A tryptophan, with its broad, flat indole ring, is the most distinctive residue of the site considered here. It lies on a helical face of a barstar (barnase inhibitor) domain-containing protein from Planctomycetota, and the binder is a nanobody of 125 residues. All structures and outcomes described are computed, so every change in binding is a prediction and not a measurement.

The target sequence is MLIRIDARRLTDAAGLHATLSEVLGFPAGYGKNLDALVDCLTHLDDPKAGMTKVHVLPGQVALLVIDHLTGKSAKEAAQVTALLDAVAFVNWRRLEKGQPPVLAVAYDHG

The starting nanobody is QVQLVESGGGSVQAGGSLRLSCAASGRPVSAFQMAWFRQAPGKERENVAVILRTDVLTYYAESVKGRFTISRDNAKNTVYLQMNSLKPEDTAVYYCAAVSSSTHVAAHASEVDYWGQGTQVTVSS

Structure prediction before any mutation:
């Protein structure tokens, strides 16, 4: 499963959460904070949780591709850092419980 | 480069509290995952707590959950470990650690880029 994220929208927290909510189909009432993001991403392999419209099969990962990353903006860097931290945290929590990771991130640029 | 200096260690009775500090110089602590590790005599160095670059995301070893809290003060370039309800099993040298990688939670000693010198914590029964 390949999912594209447009870094031109990663100018603030609202842009980060709107982008991820759109590409992954987060539910109505999504909290638009890092804890809510972690909760949604943690359940990518569990359609019954109702936390996303996009799912992976058990043992598969969603590849998040960050396009248009400039590496030249502090605002961009802050949101990319938040996304990378959320991804790392989700995979860590799952591995701690003996569950497979669900996410990988790829980006071309620095 | 980054230099890390721990302080706040000491001796305390079981049930007591200590707050460890890790003062950083060279680069801001906000650029790193910051962590506390500990090493008891005859044992390998083990992770105790991690704080990601986004302060909301923290991780704790099961043996310290609910008792220890990691935090960061970017203005003072300092990381803290608040240790409550201390047990004799918490006796160890505590090390501050900084990890520059952003692709995973750095819970293993081999993943650490910069170590402090350590501070001794001794908990008597």
């Amino acid at each position: 499963m390949l999912i594209r994220i447009d870094a031109r929208r990663l100018t603030d927290a609202a842009g980060l959460h709107a982008t991820l909510s759109e590409v992954l189909g987060f539910p109505a009432g999504y909290g638009k904070n890092l804890d809510a993001l972690v909760d949604c991403l943690t359940h990518l392999d569990d359609p019954k949780a109702g936390m996303t419209k996009v799912h992976v099969l058990p043992g598969q990962v969603a590849l998040l591709v960050i396009d248009h990353l400039t590496g030249k903006s502090a605002k961009e860097a802050a949101q990319v850092t938040a996304l990378l931290d959320a991804v790392a945290f989700v995979n860590w929590r799952r591995l701690e419980k003996g569950q497979p990771p669900v996410l990988a991130v790829a980006y071309d640029h620095g | 480069q980054v230099q890390l200096v721990e302080s706040g260690g000491g001796s305390v009775q079981a049930g007591g509290s200590l707050r460890l500090s890790c003062a950083a110089s060279g680069r801001p602590v906000s650029a790193f995952q910051m962590a506390w590790f500990r090493q008891a005599p005859g044992k390998e160095r083990e992770n105790v707590a991690v704080i990601l670059r986004t302060d909301v995301l923290t991780y704790y070893a099961e043996s310290v959950k609910g008792r220890f809290t990691i935090s960061r003060d970017n203005a003072k370039n300092t990381v803290y470990l608040q240790m409550n309800s201390l047990k004799p099993e918490d006796t160890a040298v505590y090390y501050c650690a900084a990890v520059s990688s952003s692709t995973h939670v750095a819970a293993h000693a081999s993943e650490v880029d910069y170590w402090g010198q350590g501070t001794q914590v001794t908990v008597s029964s």

Residues are numbered sequentially along each chain, without an antibody numbering scheme. In the starting model, the nanobody's CDR2 loop supplies Leu52, Arg53, Thr54 and Leu57, which gather around the target's Asp85, with the leucines also meeting Phe89. Tyr59 of CDR2 and Val105 and Ala107 of CDR3 lie against the target's Trp92. Each candidate is made from, and compared with, the working design, meaning the best obtained so far.

The first candidate has histidine in place of Leu52, glutamate in place of Thr58 and leucine in place of Val105. Its predicted effect is strongly negative. Leu52 originally rests on the target's Asp85 and Phe89, Thr58 grazes Phe89, and Val105 meets Ala88 and Trp92. The mutant cannot be placed reliably on the target, so its contacts are unknown and no single mutation can be blamed.

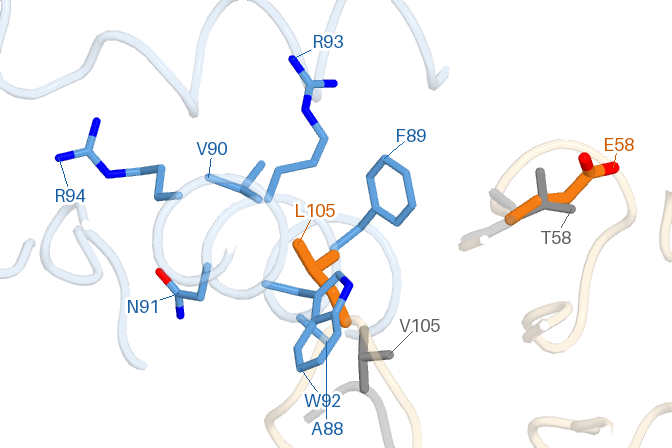
Leucine at 105 and glutamate at 58, laid onto the earlier design's pose near Ala88, Phe89 and Trp92, with old side chains gray, new ones orange and target residues blue. These views use one predicted model apiece and draw its polar contacts as dashes; the discussion ignores those that don't recur across predictions.

Isoleucine in place of Leu52, together with glutamine in place of Leu57, is predicted to diminish binding greatly. Both leucines cover the target's Asp85 and Phe89, and without them no dependable complex emerges. Branching near the backbone at 52 or a polar amide at 57 could each disturb that cover.

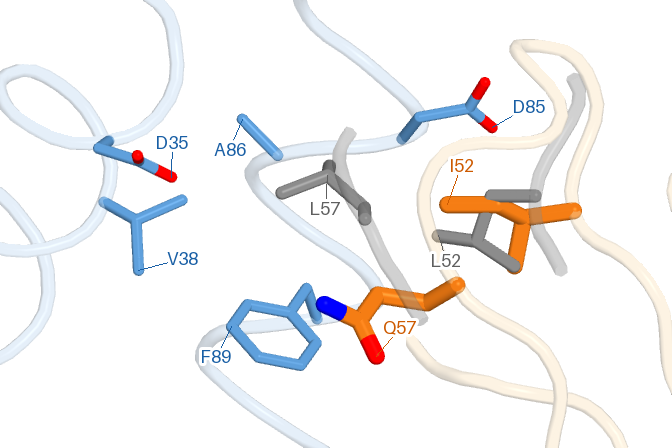
Isoleucine at 52 and glutamine at 57, with the target's Val38, Asp85 and Phe89.

On its own, histidine in place of Leu52 scores far below the working design. The binding mode becomes uncertain, presumably because a rigid, polar ring substitutes poorly for an aliphatic chain beside the target's Phe89. This mutation could by itself account for the first candidate's result.

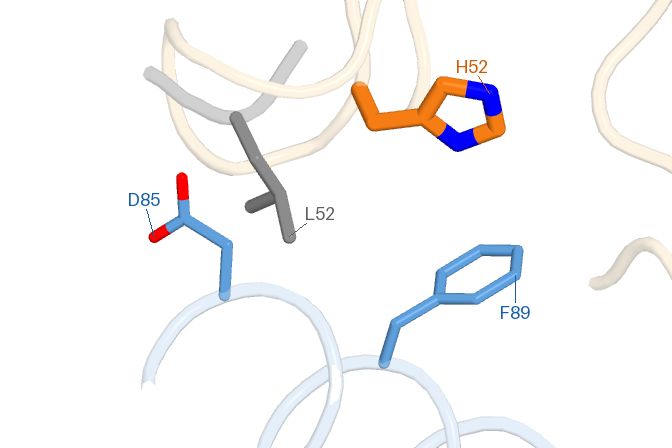
Histidine at 52, with the target's Asp85 and Phe89.

Histidine in place of Thr54 is expected to hurt severely. The threonine fits against the target's Leu34, Ala82 and Asp85, hydrogen bonding to Asp85 through both backbone and side chain. No credible arrangement is found for the mutant, which suggests that the space is too tight for a ring.

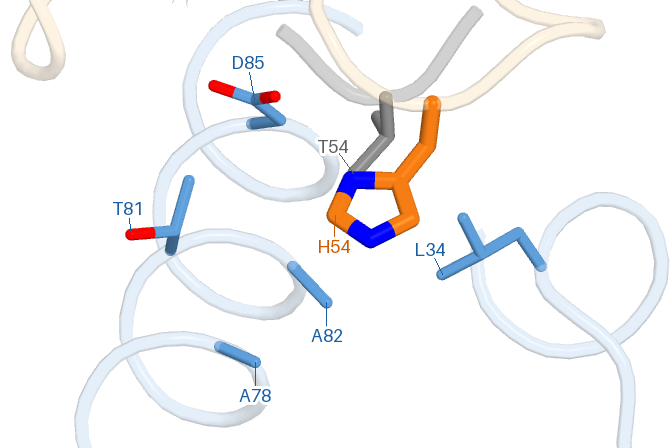
Histidine at 54, with the target's Leu34, Ala82 and Asp85.

With glutamine in place of Tyr59, the predicted effect is neutral. Tyrosine lies against the target's Trp92 and Glu96 and hydrogen bonds to the latter, whereas glutamine keeps only the Trp92 contact. The bond to Glu96 therefore seems dispensable, and the starting sequence remains the working design.

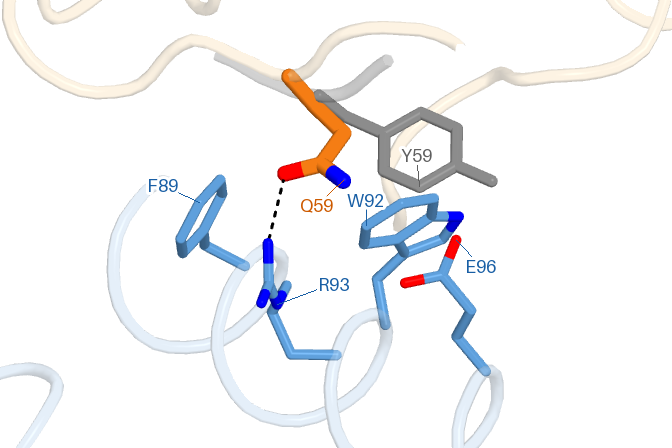
Glutamine at 59, with the target's Trp92 and Glu96.

Another candidate combines phenylalanine in place of Thr54, histidine in place of Thr58 and phenylalanine in place of His104. It is predicted to be highly deleterious. Thr58 and His104 only skim the target, at Phe89 and Ala88 respectively, while Thr54 is closely engaged with Asp85. Crowding at 54 is thus a plausible cause, although the model is too uncertain to show it and the mutations are not separated.

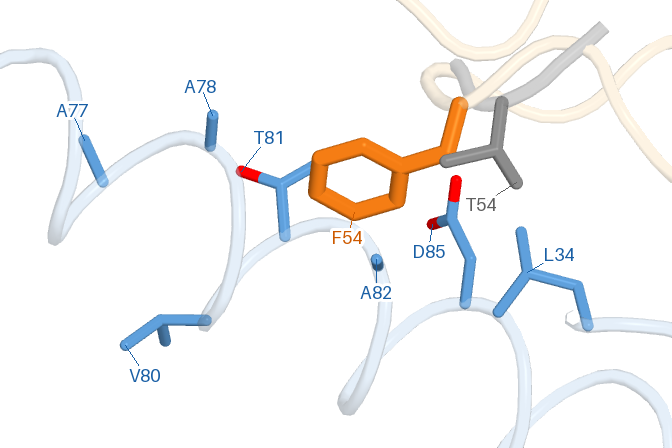
Phenylalanine at 54, laid onto the earlier design's pose near the target's Leu34, Ala82 and Asp85.

Glutamate in place of Ala107 has a large negative predicted effect. The alanine's methyl group sits against the target's Trp92, and the mutant finds no well-defined position. A long, charged side chain probably suits this spot poorly, since pressing a carboxylate against an indole ring costs it favorable contact with water.

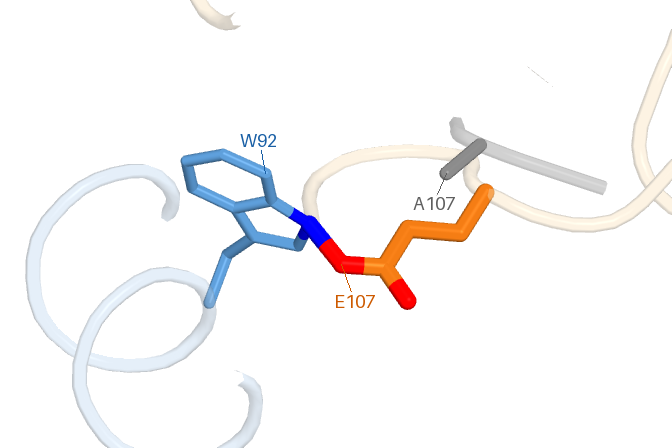
Glutamate at 107, with the target's Trp92.

Valine in place of Leu52, phenylalanine in place of Leu57 and methionine in place of Tyr59 together score far below the working design. The original residues span the target's Asp85, Phe89, Trp92 and Glu96, and the new ones yield no trustworthy complex. All the replacements are hydrophobic, so shape appears to matter as well as polarity.

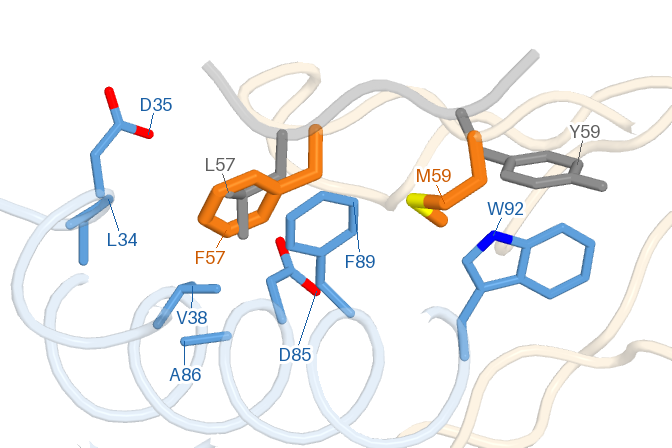
Phenylalanine at 57 and methionine at 59, with the target's Asp85, Phe89 and Trp92.

Lysine in place of Leu52, methionine in place of Thr58 and phenylalanine in place of His104 are predicted to diminish binding sharply. Lysine might in principle pair with the target's Asp85, but it would also bring a charge to where leucine meets Phe89. The placement is unresolved, and the mutations at the lightly engaged positions 58 and 104 may contribute.

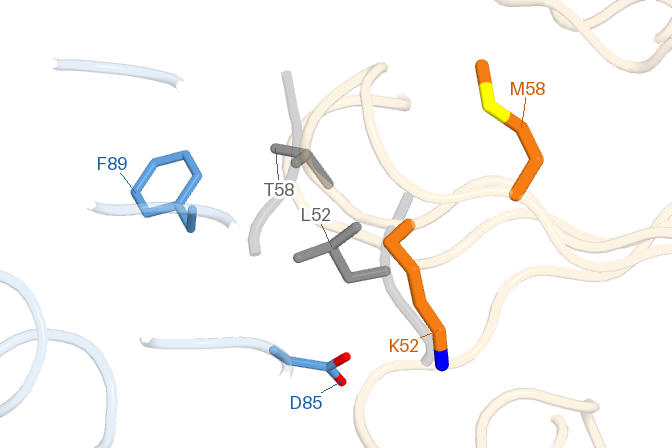
Lysine at 52 and methionine at 58, with the target's Asp85 and Phe89.

Methionine in place of Leu52, paired with leucine in place of Thr103, is predicted to boost binding. Methionine, flexible and nonpolar, preserves the contacts with the target's Asp85 and Phe89. In CDR3, where threonine only brushed Ala88, leucine now lies against the target's Leu84. This added hydrophobic contact is an attractive explanation, though neither mutation is tested alone. Both are carried into the new working design.

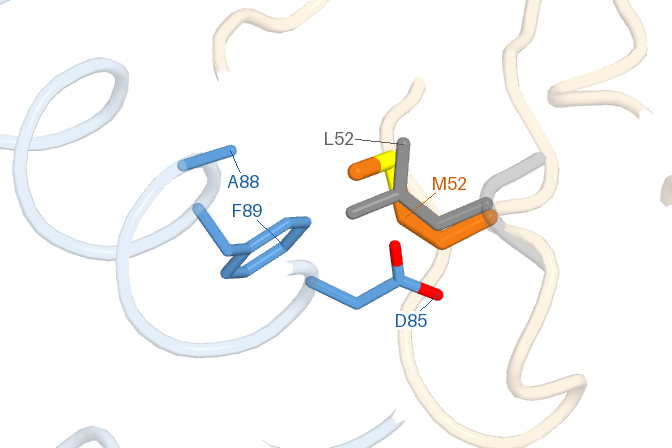
Methionine at 52, with the target's Asp85, Ala88 and Phe89.

On this background, threonine in place of Leu57 is expected to hurt badly. Leucine here reaches across the target's Asp85, Ala86 and Phe89, while the mutant has no reliable bound structure. A shorter, more polar side chain probably leaves that surface poorly covered.

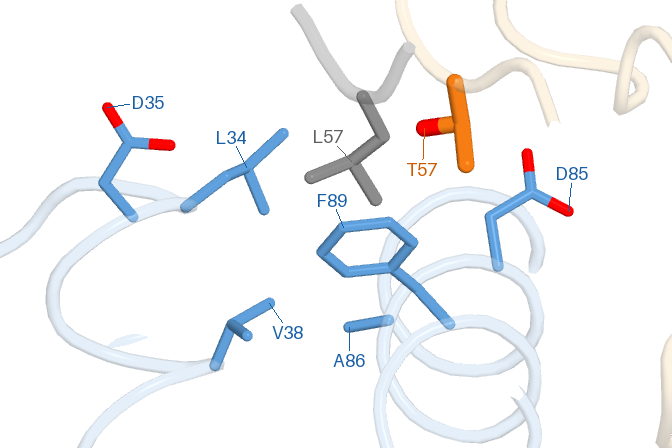
Threonine at 57, with the target's Asp85, Ala86 and Phe89.

The predicted effect of histidine in place of Arg53, isoleucine in place of Leu57 and leucine in place of Ser102 is negative. Isoleucine retains leucine's partners, and Leu102 makes firmer contact with the target's Leu84 than serine does. Histidine still touches Thr81 and Asp85 and keeps the backbone hydrogen bond, but a side-chain hydrogen bond replaces arginine's salt bridge to Asp85. Losing the charge pair is a likely cause, although the other mutations cannot be excluded.

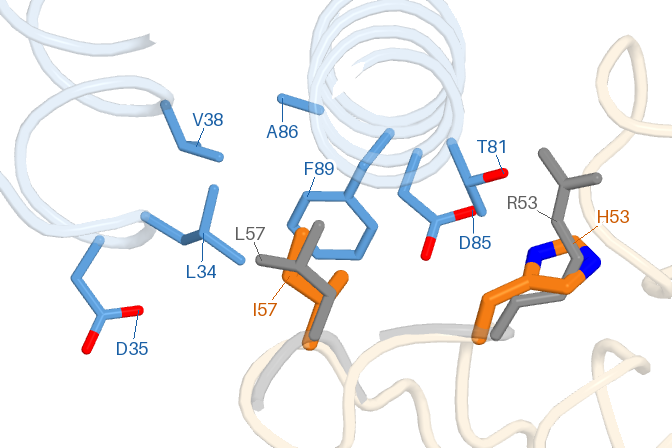
Histidine at 53 and isoleucine at 57, with the target's Thr81, Asp85 and Phe89.

Aspartate in place of Tyr59 is predicted to be neutral. It gives up tyrosine's hydrogen bond to the target's Glu96 and sits near that like charge, but it touches Phe89 and hydrogen bonds to Trp92. These gains and losses may roughly cancel, and the mutation is not retained.

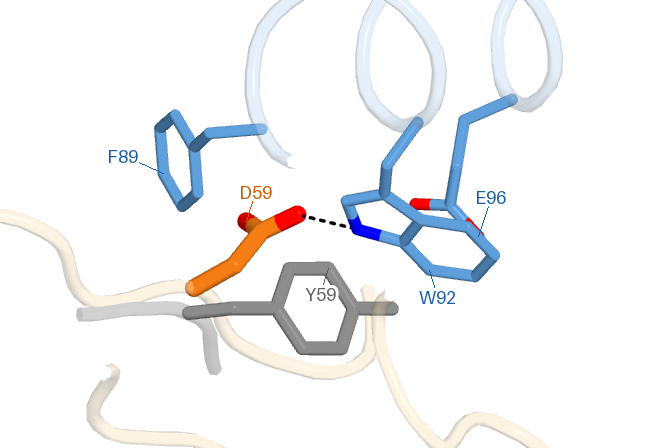
Aspartate at 59, with the target's Phe89, Trp92 and Glu96.

Glutamine in place of Tyr59, now alongside Met52 and Leu103, scores level with the working design. It contacts the target's Phe89 and Trp92 and again forgoes Glu96. Tyrosine stays, but the position evidently accepts quite different polar side chains.

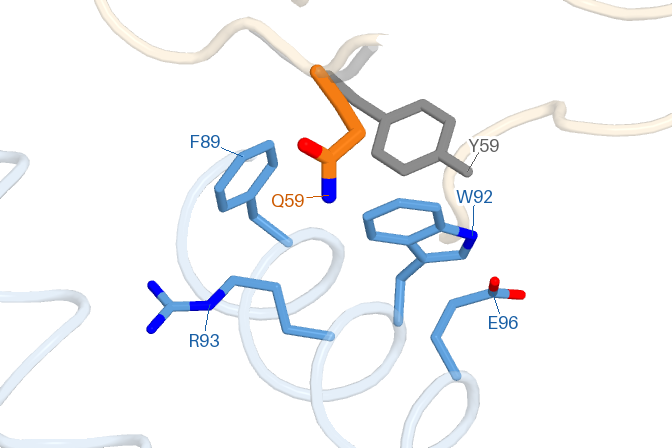
Glutamine at 59, with the target's Phe89, Trp92 and Glu96.

A candidate with tryptophan in place of Leu57, phenylalanine in place of Tyr59 and lysine in place of Ser102 is predicted to be strongly deleterious. The model does not settle on a convincing complex. Position 59 can spare its bond to the target's Glu96, and Ser102 is only marginally involved, so suspicion falls on the bulky indole in leucine's space over Asp85, Ala86 and Phe89. That remains an inference.

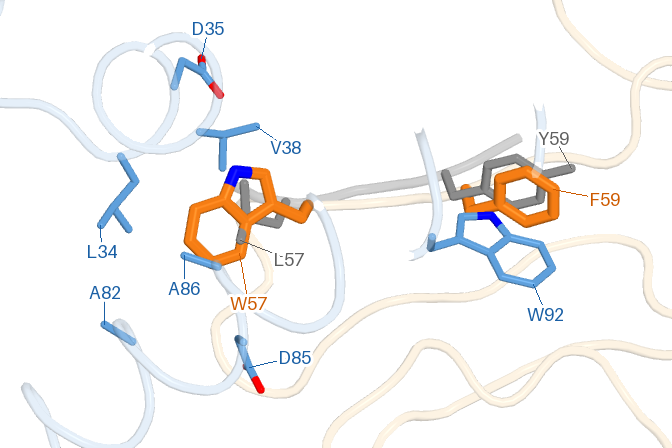
Tryptophan at 57 and phenylalanine at 59, with the target's Asp85, Ala86 and Trp92.

Threonine in place of Ala107 is predicted to boost binding greatly. Both residues contact the target's Trp92, so no new partner explains the size of the gain. Threonine may fill the space beside the indole more fully, without glutamate's length or charge. Thr107 joins the working design.

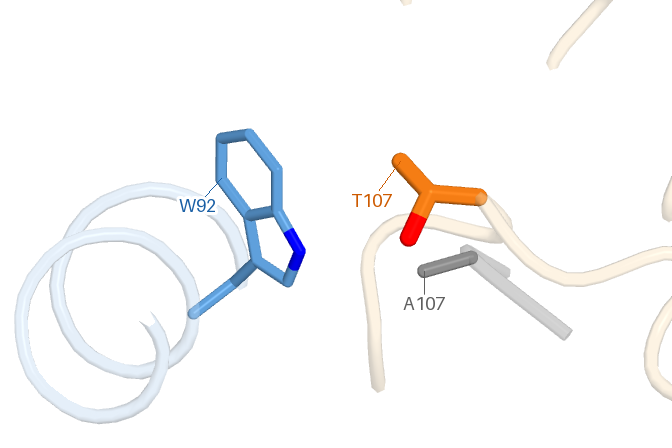
Threonine at 107, with the target's Trp92.

Histidine in place of Tyr59, asparagine in place of His104 and arginine in place of His108 are together expected to help. By this stage Tyr59 contacts only the target's Trp92, and histidine does the same. Asn104 grazes Trp92 in addition to Ala88, while neither residue at 108 touches the target consistently. These small differences do not explain the improvement, and all three mutations are carried forward as a set.

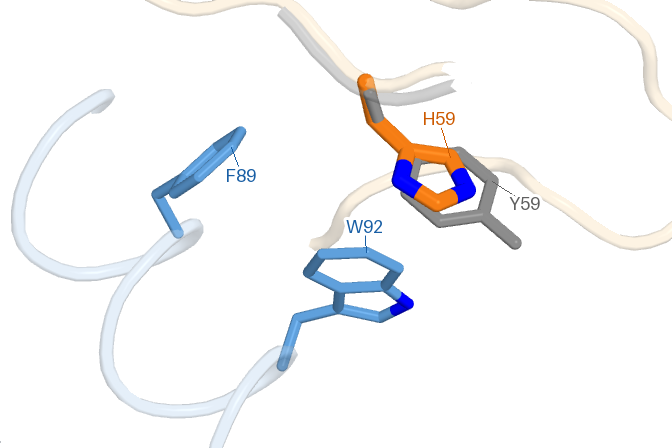
Histidine at 59, with the target's Phe89 and Trp92.

Serine in place of Thr54, valine in place of Ser102 and glycine in place of Ser110 have a neutral predicted effect. Serine keeps the backbone hydrogen bond to the target's Asp85, adds a side-chain bond that Thr54 no longer makes in the working design, and trades contact with Leu34 for Ala82. Val102 loses serine's light touch on Leu84 and Ala88, and position 110 stays out of steady contact. Elsewhere, the nanobody's Leu103 gains contact with Val87, and Val105 with Ala88. With no net benefit, the mutations are set aside.

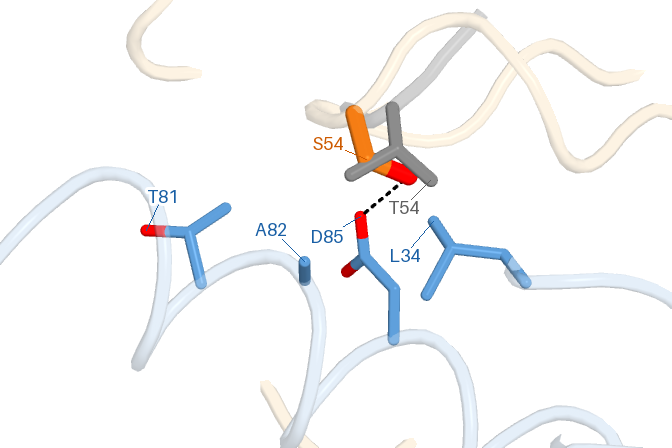
Serine at 54, with the target's Leu34, Ala82 and Asp85.

The best design overall therefore carries Met52, His59, Leu103, Asn104, Thr107 and Arg108. It scores far above the starting nanobody, and its interface is predicted with confidence.

Its sequence is QVQLVESGGGSVQAGGSLRLSCAASGRPVSAFQMAWFRQAPGKERENVAVIMRTDVLTHYAESVKGRFTISRDNAKNTVYLQMNSLKPEDTAVYYCAAVSSSLNVATRASEVDYWGQGTQVTVSS

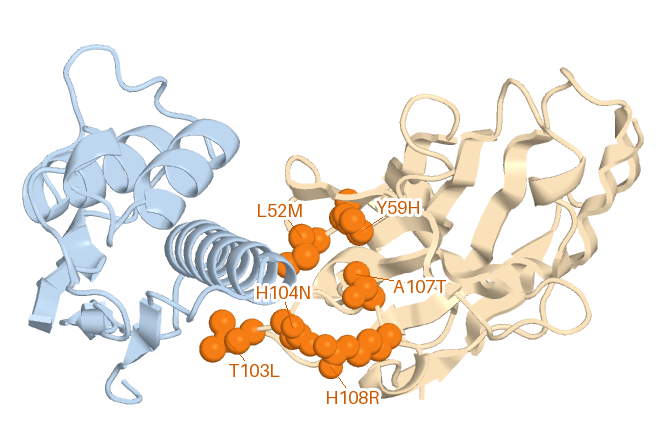
The whole final complex, with the target pale blue, the nanobody pale orange and the side chains that differ from the start as orange spheres.

For this target, the predictions favor a binder that secures Asp85 with polar bonds and covers the neighboring hydrophobic surface with aliphatic side chains of the right shape. In CDR2, this means arginine at 53 for the salt bridge and a small residue at 54, threonine or apparently serine, with both backbones hydrogen bonding to Asp85. Position 52 suits methionine or leucine against the target's Phe89, and position 57 suits leucine, which in the final model also reaches Val38.

In CDR3, the predictions favor threonine at 107 against the target's Trp92, the clearest gain from a single mutation. The best model also has valine at 105 against Phe89 and Trp92, and leucine at 103 against Leu84. Position 59 stays beside Trp92 but is permissive, and need not bond to Glu96. The mutations most clearly to avoid are histidine at 52 or 54, threonine at 57 and glutamate at 107, each predicted to be highly deleterious alone. On the weaker evidence of combined mutations, the predictions also disfavor aromatic rings at 54 or 57, lysine or β-branched residues at 52, and giving up the positive charge at 53.